# Side-chain swaps in a nanobody against a Vagococcus phage protein

The starting design is a 123-residue nanobody that sits across helices of a Vagococcus phage protein and pairs its CDR3 with the target's N-terminal strand.

Target sequence: MNKTVEKISDTQMMRCVLPVILKEKFPKGATFEELWDELFKDKKLAKVMINSKKEKRLGLLQGLSNRIKDGKEENLMIIKKEDGKNYFMYFDDSLEKQIKLTENYLSSVKNINFDKDTKFEKVKEDLLKEQKTLIKKLEEVNQKLQLSDVDKKSD

Starting design: QVQLVESGGGLVQAGGSLRLSCAASGATDILDLMTWFRQAPGKEREFVAAVLWSGPTATYLPSVKGRFTISRDNAKNTVYLQMSSLKPEDTAVYYCGGLALSDRPGGEAYIYWGQGTQVTVSS

Here is the predicted structure of the unmutated complex.
């Protein structure tokens, strides 16, 4: 880029701002409503969060939410907790993020009642795909641990 | 307007250290957050670290946490990225960015970029 100043999208703005707020104010994660309310306390952000007709821009986080769900943001995650609500979370530790992802997956699988509801066939299919992926990742980690033990002891 | 100038890049062996500087000049009071991004050839520009202009909270890309430290010197209007334990995969052009939020309803947000400074880590 030759230009020294760039107008940025709502998503690019939130990629810069949201990690800081999550780390500082919501170490255990925040719902959309909790994030909205906290962001709105900042005088400059509050003005960006309303349009020129002074209506709330409720879709402000949609682009970033989509990127997080697609796995495009290494330091952010959205998880659904036991209360049924989605929580935005910040991570600057890759292992901690993987642990949280695995915990969230296991909680989701434990709560599915496959016998009662054929309407959830897509949800079931998606969760089975996730399980398969996590099992493969666990196998890779276990194999690395075995190789690490061998390397450490070979001298 | 705001101008950002990076310095401190260079060639270093794996395991080595560098300190990048980003000097800000002009109407710097409009800046809300300072950030470092990097871009390796053929890759998307990647977030590295950020710090609020006014506060102490810093955020990091997970792969650099513990190795890189972002800091600022408000008296000099300068932001630093201290890099240690450098790896070949850290090779990239590093860009300093400054986020400026509009102070009016419906206003737009802007990021000011520096020119970039090359960091090359040899194995």
């Amino acid at each position: 880029m030759n230009k020294t100043v760039e107008k940025i999208s709502d998503t690019q703005m939130m990629r810069c701002v949201l990690p800081v707020i999550l780390k500082e104010k919501f170490p255990k994660g925040a719902t959309f409503e909790e994030l909205w309310d906290e962001l709105f306390k900042d005088k400059k952000l509050a003005k960006v969060m309303i349009n020129s007709k002074k209506e709330k821009r409720l879709g402000l986080l949609q682009g970033l939410s989509n990127r997080i769900k697609d796995g495009k943001e290494e330091n952010l995650m959205i998880i659904k907790k036991e209360d049924g609500k989605n929580y935005f979370m910040y991570f600057d530790d890759s292992l901690e993020k993987q642990i949280k992802l695995t915990e969230n997956y296991l909680s989701s699988v434990k709560n599915i009642n496959f016998d009662k509801d054929t309407k959830f066939e897509k949800v079931k299919e998606d969760l089975l795909k996730e399980q398969k992926t996590l099992i493969k990742k666990l196998e890779e980690v276990n194999q690395k641990l075995q190789l690490s033990d061998v390397d450490k002891k070979s001298d | 307007q705001v101008q950002l100038v990076e310095s401190g890049g260079g060639l270093v062996q794996a395991g080595g250290s560098l300190r990048l500087s980003c000097a800000a000049s002009g109407a710097t009071d409009i800046l809300d957050l300072m950030t470092w991004f990097r871009q390796a050839p053929g890759k998307e520009r990647e977030f590295v670290a950020a710090v609020l202009w006014s506060g102490p909270t810093a955020t990091y890309l997970p792969s650099v946490k513990g190795r890189f430290t972002i800091s600022r010197d408000n008296a000099k209007n300068t932001v630093y990225l201290q890099m240690s334990s450098l790896k070949p995969e850290d090779t990239a052009v590093y860009y300093c960015g400054g986020l400026a939020l509009s102070d009016r309803p419906g206003g737009e947000a802007y990021i000011y970029w520096g020119q970039g400074t090359q960091v090359t880590v040899s194995s």

Numbering is sequential along each chain and follows no antibody scheme. All structures and binding outcomes here are computational estimates, and none has been measured.

Binder Ala109, Ile111 and Trp113 form backbone hydrogen bonds with target Ile8, Glu6 and Thr4. Binder Leu101 rests on target Met13, Lys44 and Leu45, while CDR1 Asp32 forms a salt bridge with that lysine. CDR1 Leu33 meets target Cys16, and CDR2 covers the target around Val20. Each trial alters the template, meaning the best design so far.

## Trial 1

G106F+Y110W leaves predicted affinity about the same, and the template stands. Phe106 lies along target Ile50, Asn51, Ser52 and Lys54 but loses the glycine's backbone bond to Ile50. Trp110 covers the same strand residues as the tyrosine. Gains and losses may cancel.

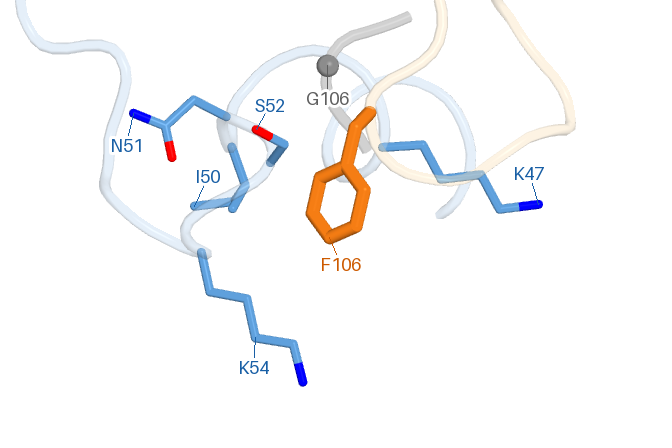
G106F near target Lys47, Ile50 and Lys54, with the old side chain gray, the new one orange and target residues blue. In every panel, a dashed line is a polar contact in that particular model; a bond that most other predictions lack is treated as absent in the text.

## Trial 2

T59F+A109L is expected to reduce affinity sharply. In the template, Thr59 sits against target Pro19, Val20, Lys23 and Tyr90, and Ala109 against target Ile8 and Met13. The variant cannot be placed reliably, so crowding at either site is only an inference.

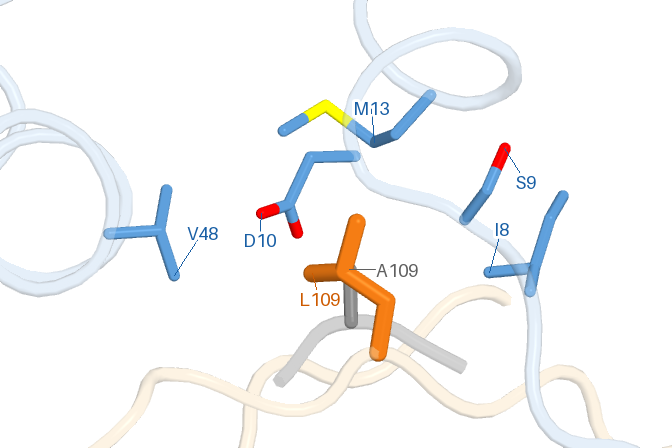
A109L with target Ile8, Met13 and Val48.

## Trial 3

L99W+D103W gives a far poorer predicted binder. Leu99 had grazed target Ile8, Cys16 and Val17, and Asp103 had made a backbone hydrogen bond to target Lys47. The indole rings may be too bulky, although no dependable complex emerges to show it.

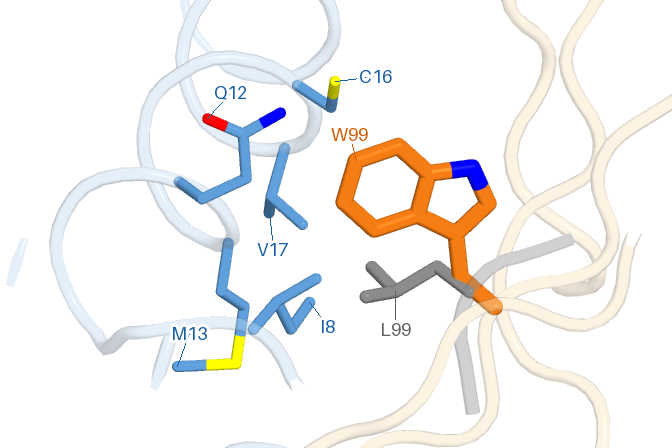
L99W with target Ile8, Met13, Cys16 and Val17.

## Trial 4

D32Y+D103S is expected to enhance affinity and becomes the template. Position 32 trades its salt bridge to target Lys44 for packing against target Val17 and Leu45. Ser103 only brushes target Lys47, losing the hydrogen bond. An aromatic ring plausibly suits the nonpolar patch better than a carboxylate, though neither swap is tested alone.

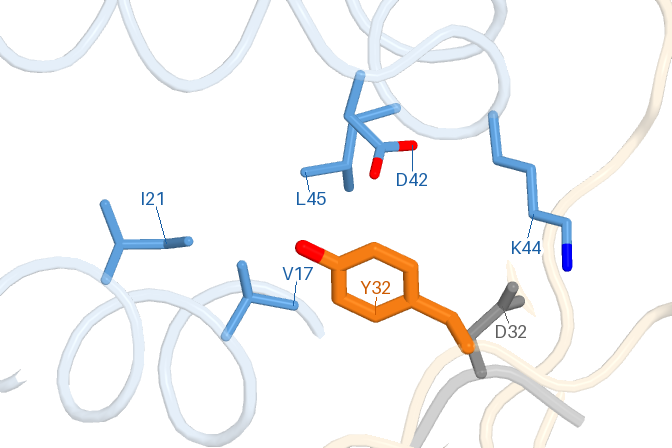
D32Y with target Val17, Lys44 and Leu45.

## Trial 5

With I30W+S103Q, predicted affinity hardly moves, and the template is retained. Ile30 had only skimmed target Lys44, and Trp30 finds no lasting partner. Gln103, like the serine, makes only glancing contact. Both positions appear peripheral.

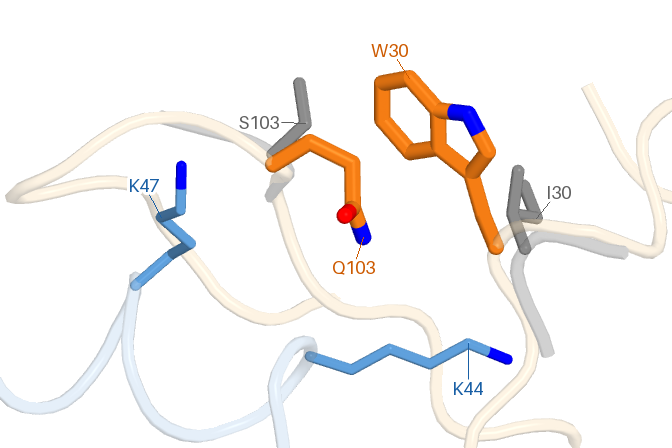
I30W+S103Q with target Lys44 and Lys47.

## Trial 6

L33N+G107Y is a poorer predicted binder. Asn33 replaces packing on target Cys16 with a hydrogen bond to its backbone. Tyr107 leans on target Lys47, while binder Pro105 and Gly106 lose their contacts with that lysine. Lost nonpolar contact or a disturbed loop could be responsible.

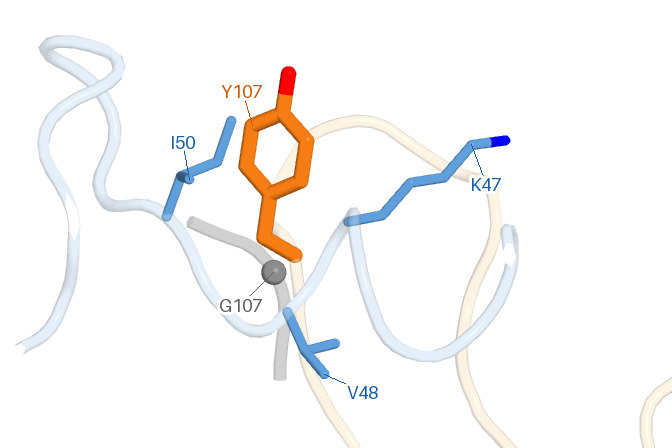
G107Y with target Lys47, Val48 and Ile50.

## Trial 7

A large loss of affinity is expected from L33G+T59K. Glycine removes the side chain that met target Cys16, and lysine brings positive charge to where Thr59 touched target Lys23. Either could be costly, but the modelled arrangement is too uncertain to tell.

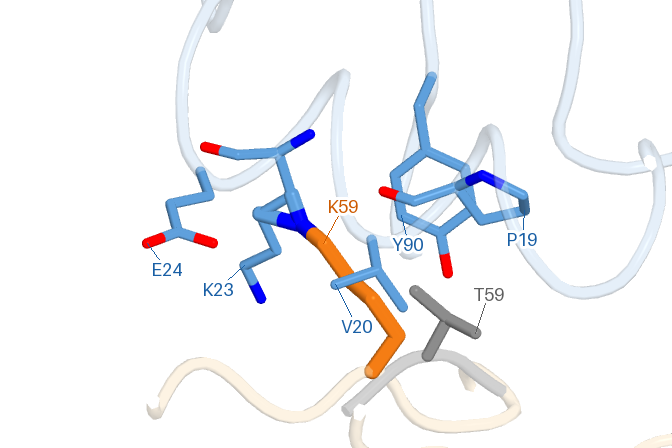
T59K with target Val20, Lys23, Glu24 and Tyr90.

## Trial 8

R104E+Y110M is a comparable predicted binder and is not adopted. Position 104 stays at the fringe of target Lys47 despite its reversed charge. Met110 covers target Val5, Glu6 and Lys7 as tyrosine did, suggesting that a ring is not essential there.

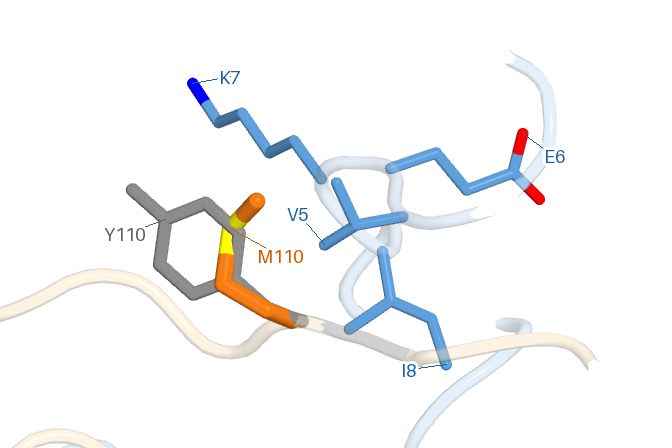
Y110M with target Val5, Glu6, Lys7 and Ile8.

## Trial 9

I30V+G107M makes little difference to expected affinity, so the template stays. Val30 grazes target Lys44 as isoleucine did, and Met107 settles on nothing. Binder Pro105 and Gly106 lose contacts around target Lys47 at no evident cost, so these may matter little.

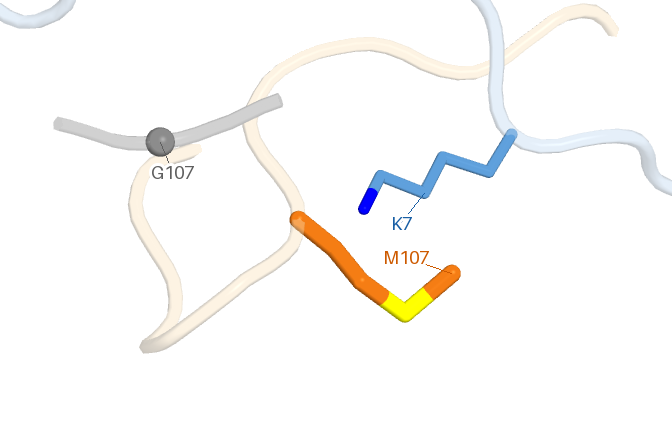
G107M with target Lys7, the old binder superposed on the new pose.

## Trial 10

E108H+Y110N is roughly neutral for predicted affinity and is set aside. His108 stays against target Lys7 without the salt bridge, while Asn110 keeps contact with target Val5 and Glu6 and hydrogen-bonds to the Lys7 backbone. One polar interaction may compensate for the other.

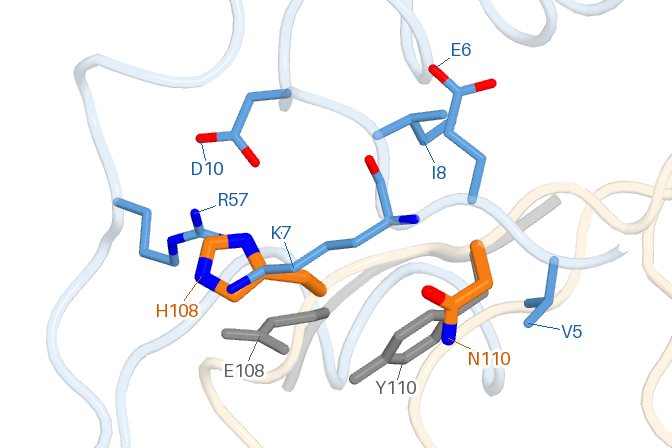
E108H+Y110N with target Val5, Glu6 and Lys7.

## Trial 11

L101F+G107P yields a better predicted binder, and both swaps are carried forward. Phe101 keeps leucine's contacts with target Met13, Lys44 and Leu45 and also reaches Val48. Pro107 meets target Arg57, whereas glycine had only brushed target Lys47 and Val48. Fuller packing and a stiffer loop could each contribute.

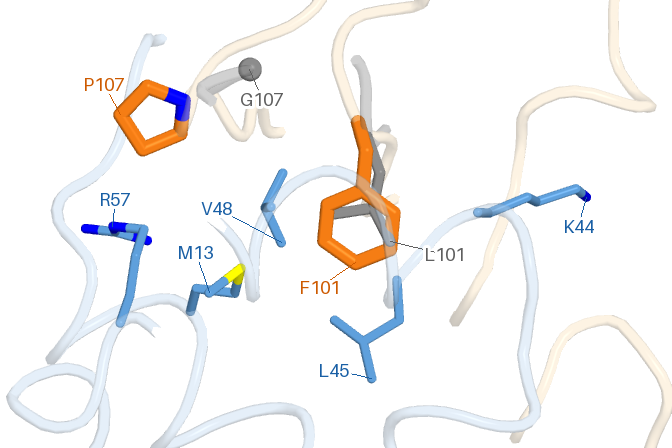
L101F+G107P with target Met13, Leu45, Val48 and Arg57.

## Trial 12

T57I+Y110T is expected to reduce affinity. Ile57 still touches target Val20, Lys23 and Glu24 but cannot supply threonine's hydrogen bond to Glu24. The shorter Thr110 contacts target Glu6 and Lys7 and gives up Val5. Either loss may explain the decline.

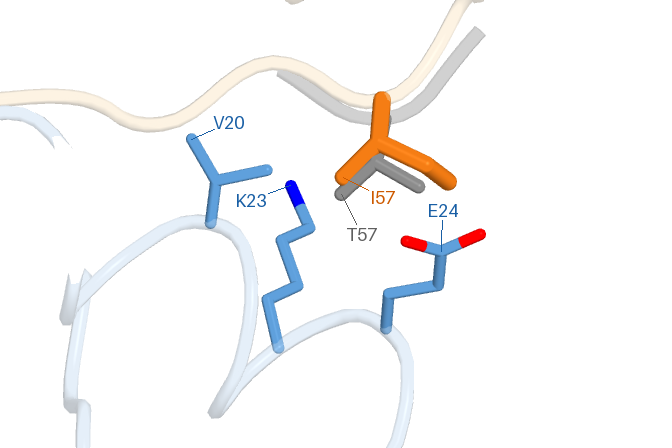
T57I with target Val20, Lys23 and Glu24.

## Trial 13

F101P+Y110F is expected to enhance affinity and supplies the next template. Pro101 retains target Met13, Lys44, Leu45 and Val48 as partners, and Phe110 retains target Val5 and Lys7, so local contacts do not explain the gain. Farther away, binder Thr59 and Tyr60 gain hydrogen bonds to target Lys23, hinting that the nanobody settles differently.

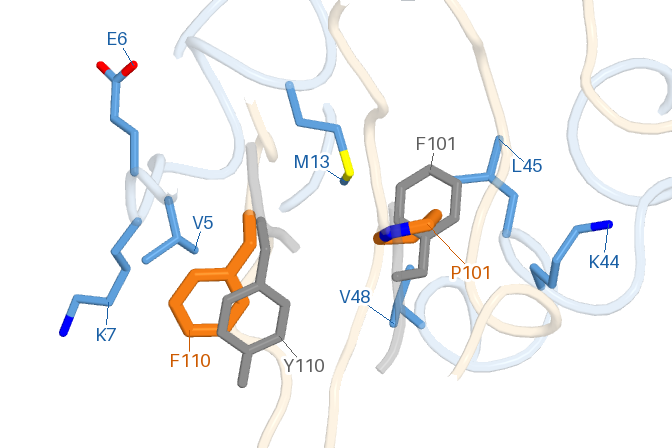
F101P+Y110F with target Val5, Lys7, Met13, Leu45 and Val48.

## Trial 14

L33T+A50L produces a much poorer predicted binder. Leu33 had covered target Cys16 and Val20, with binder Ala50 at the edge of that valine. Threonine may underfill this site or leucine overfill it, but there is no trustworthy pose to inspect.

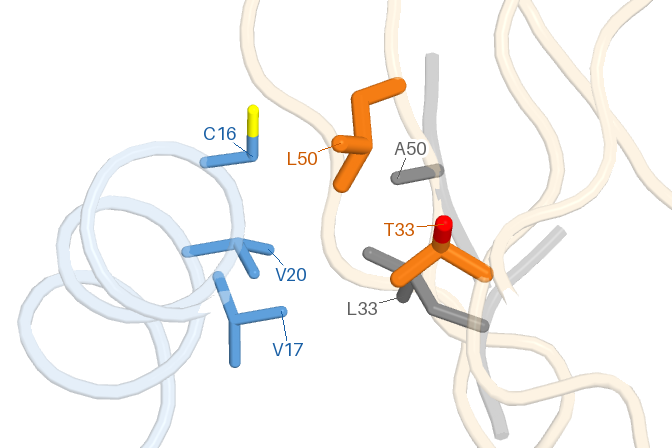
L33T+A50L with target Cys16, Val17 and Val20.

## Trial 15

Y32D+F110Y, which restores two starting residues, is expected to reduce affinity greatly. No well-defined complex results. Aspartate removes the ring that lay on target Val17, Asp42 and Leu45 and may be repelled by Asp42, although the added hydroxyl at binder position 110 could also matter.

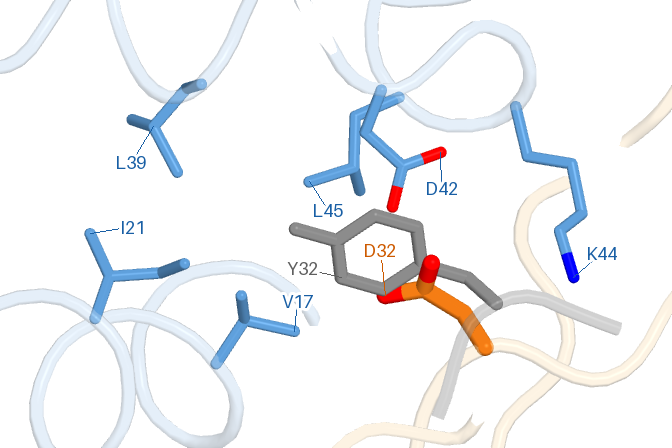
Y32D with target Val17, Asp42 and Leu45.

## Trial 16

Predicted affinity falls steeply with Y32L+P101L. Leu32 meets target Met13 and Lys44 in place of Val17, Asp42 and Leu45, while Leu101 keeps proline's partners. Binder Leu31 and Thr59 lose hydrogen bonds to target Lys44 and Lys23. Nonpolar character alone seems insufficient to replace this pair of rings.

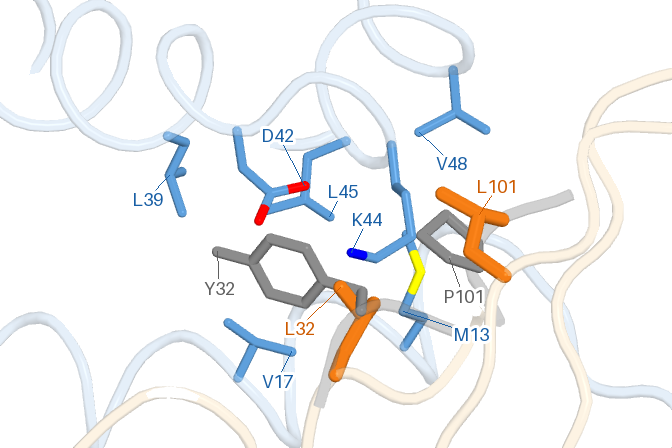
Y32L+P101L with target Met13, Val17, Lys44 and Leu45.

## Trial 17

Y32R+F110Y is a far poorer predicted binder. Arg32 forms a salt bridge with target Asp42 but leaves Val17, and Tyr110 keeps phenylalanine's partners. The same hydrogen bonds from binder Leu31 and Thr59 disappear. Charge pairing may not make up for lost aromatic packing, though the swaps are not separated.

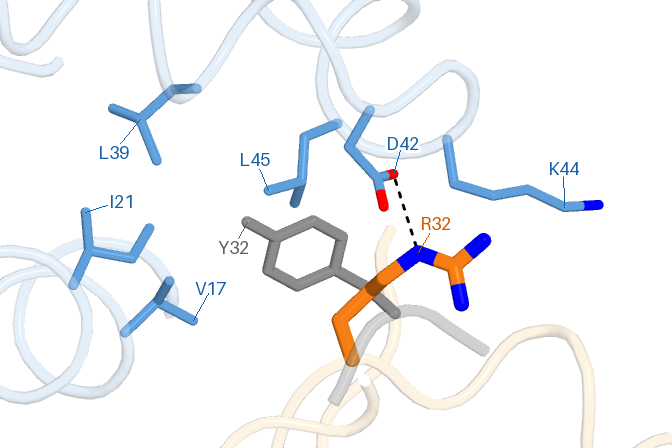
Y32R with target Val17, Asp42, Lys44 and Leu45.

## The final design and what the target favors

The best design is the template from trial 13, a far better predicted binder than the start, with a confidently modelled interface. It carries D32Y+L101P+D103S+G107P+Y110F.

Final sequence: QVQLVESGGGLVQAGGSLRLSCAASGATDILYLMTWFRQAPGKEREFVAAVLWSGPTATYLPSVKGRFTISRDNAKNTVYLQMSSLKPEDTAVYYCGGLAPSSRPGPEAFIYWGQGTQVTVSS

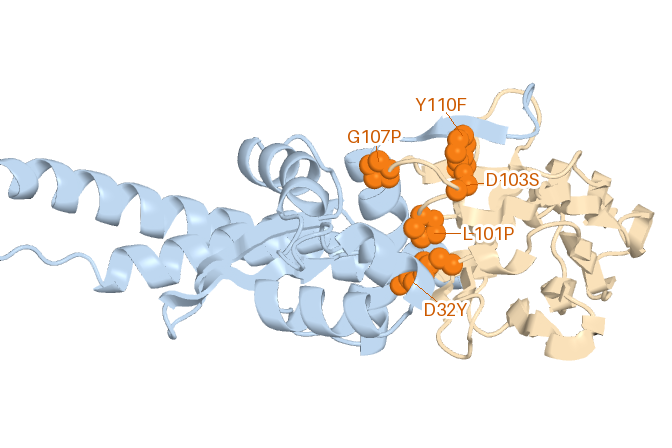
The final complex, with the target pale blue, the binder pale orange and side chains that differ from the start as orange spheres.

The predictions favor a binder that pairs its backbone with the target's N-terminal strand, through positions 109, 111 and 113, and covers the nonpolar faces of the helices. Tyrosine is preferred at binder position 32, over target Val17 and Leu45, and leucine at 33, over target Cys16 and Val20. Position 101 suits a nonpolar residue spanning target Met13 to Val48, with the best result combining prolines at 101 and 107 with phenylalanine at 110. Threonines at 57 and 59 suit the charged edge formed by target Lys23 and Glu24.

Binder positions 30 and 104 appear permissive, and 110 accepts several side chains. The predictions disfavor replacing Tyr32 with a charged or aliphatic residue, making Leu33 smaller or polar, and adding bulk at 50, 59, 99 or 109. Because the swaps come in pairs, each single-position preference remains an inference.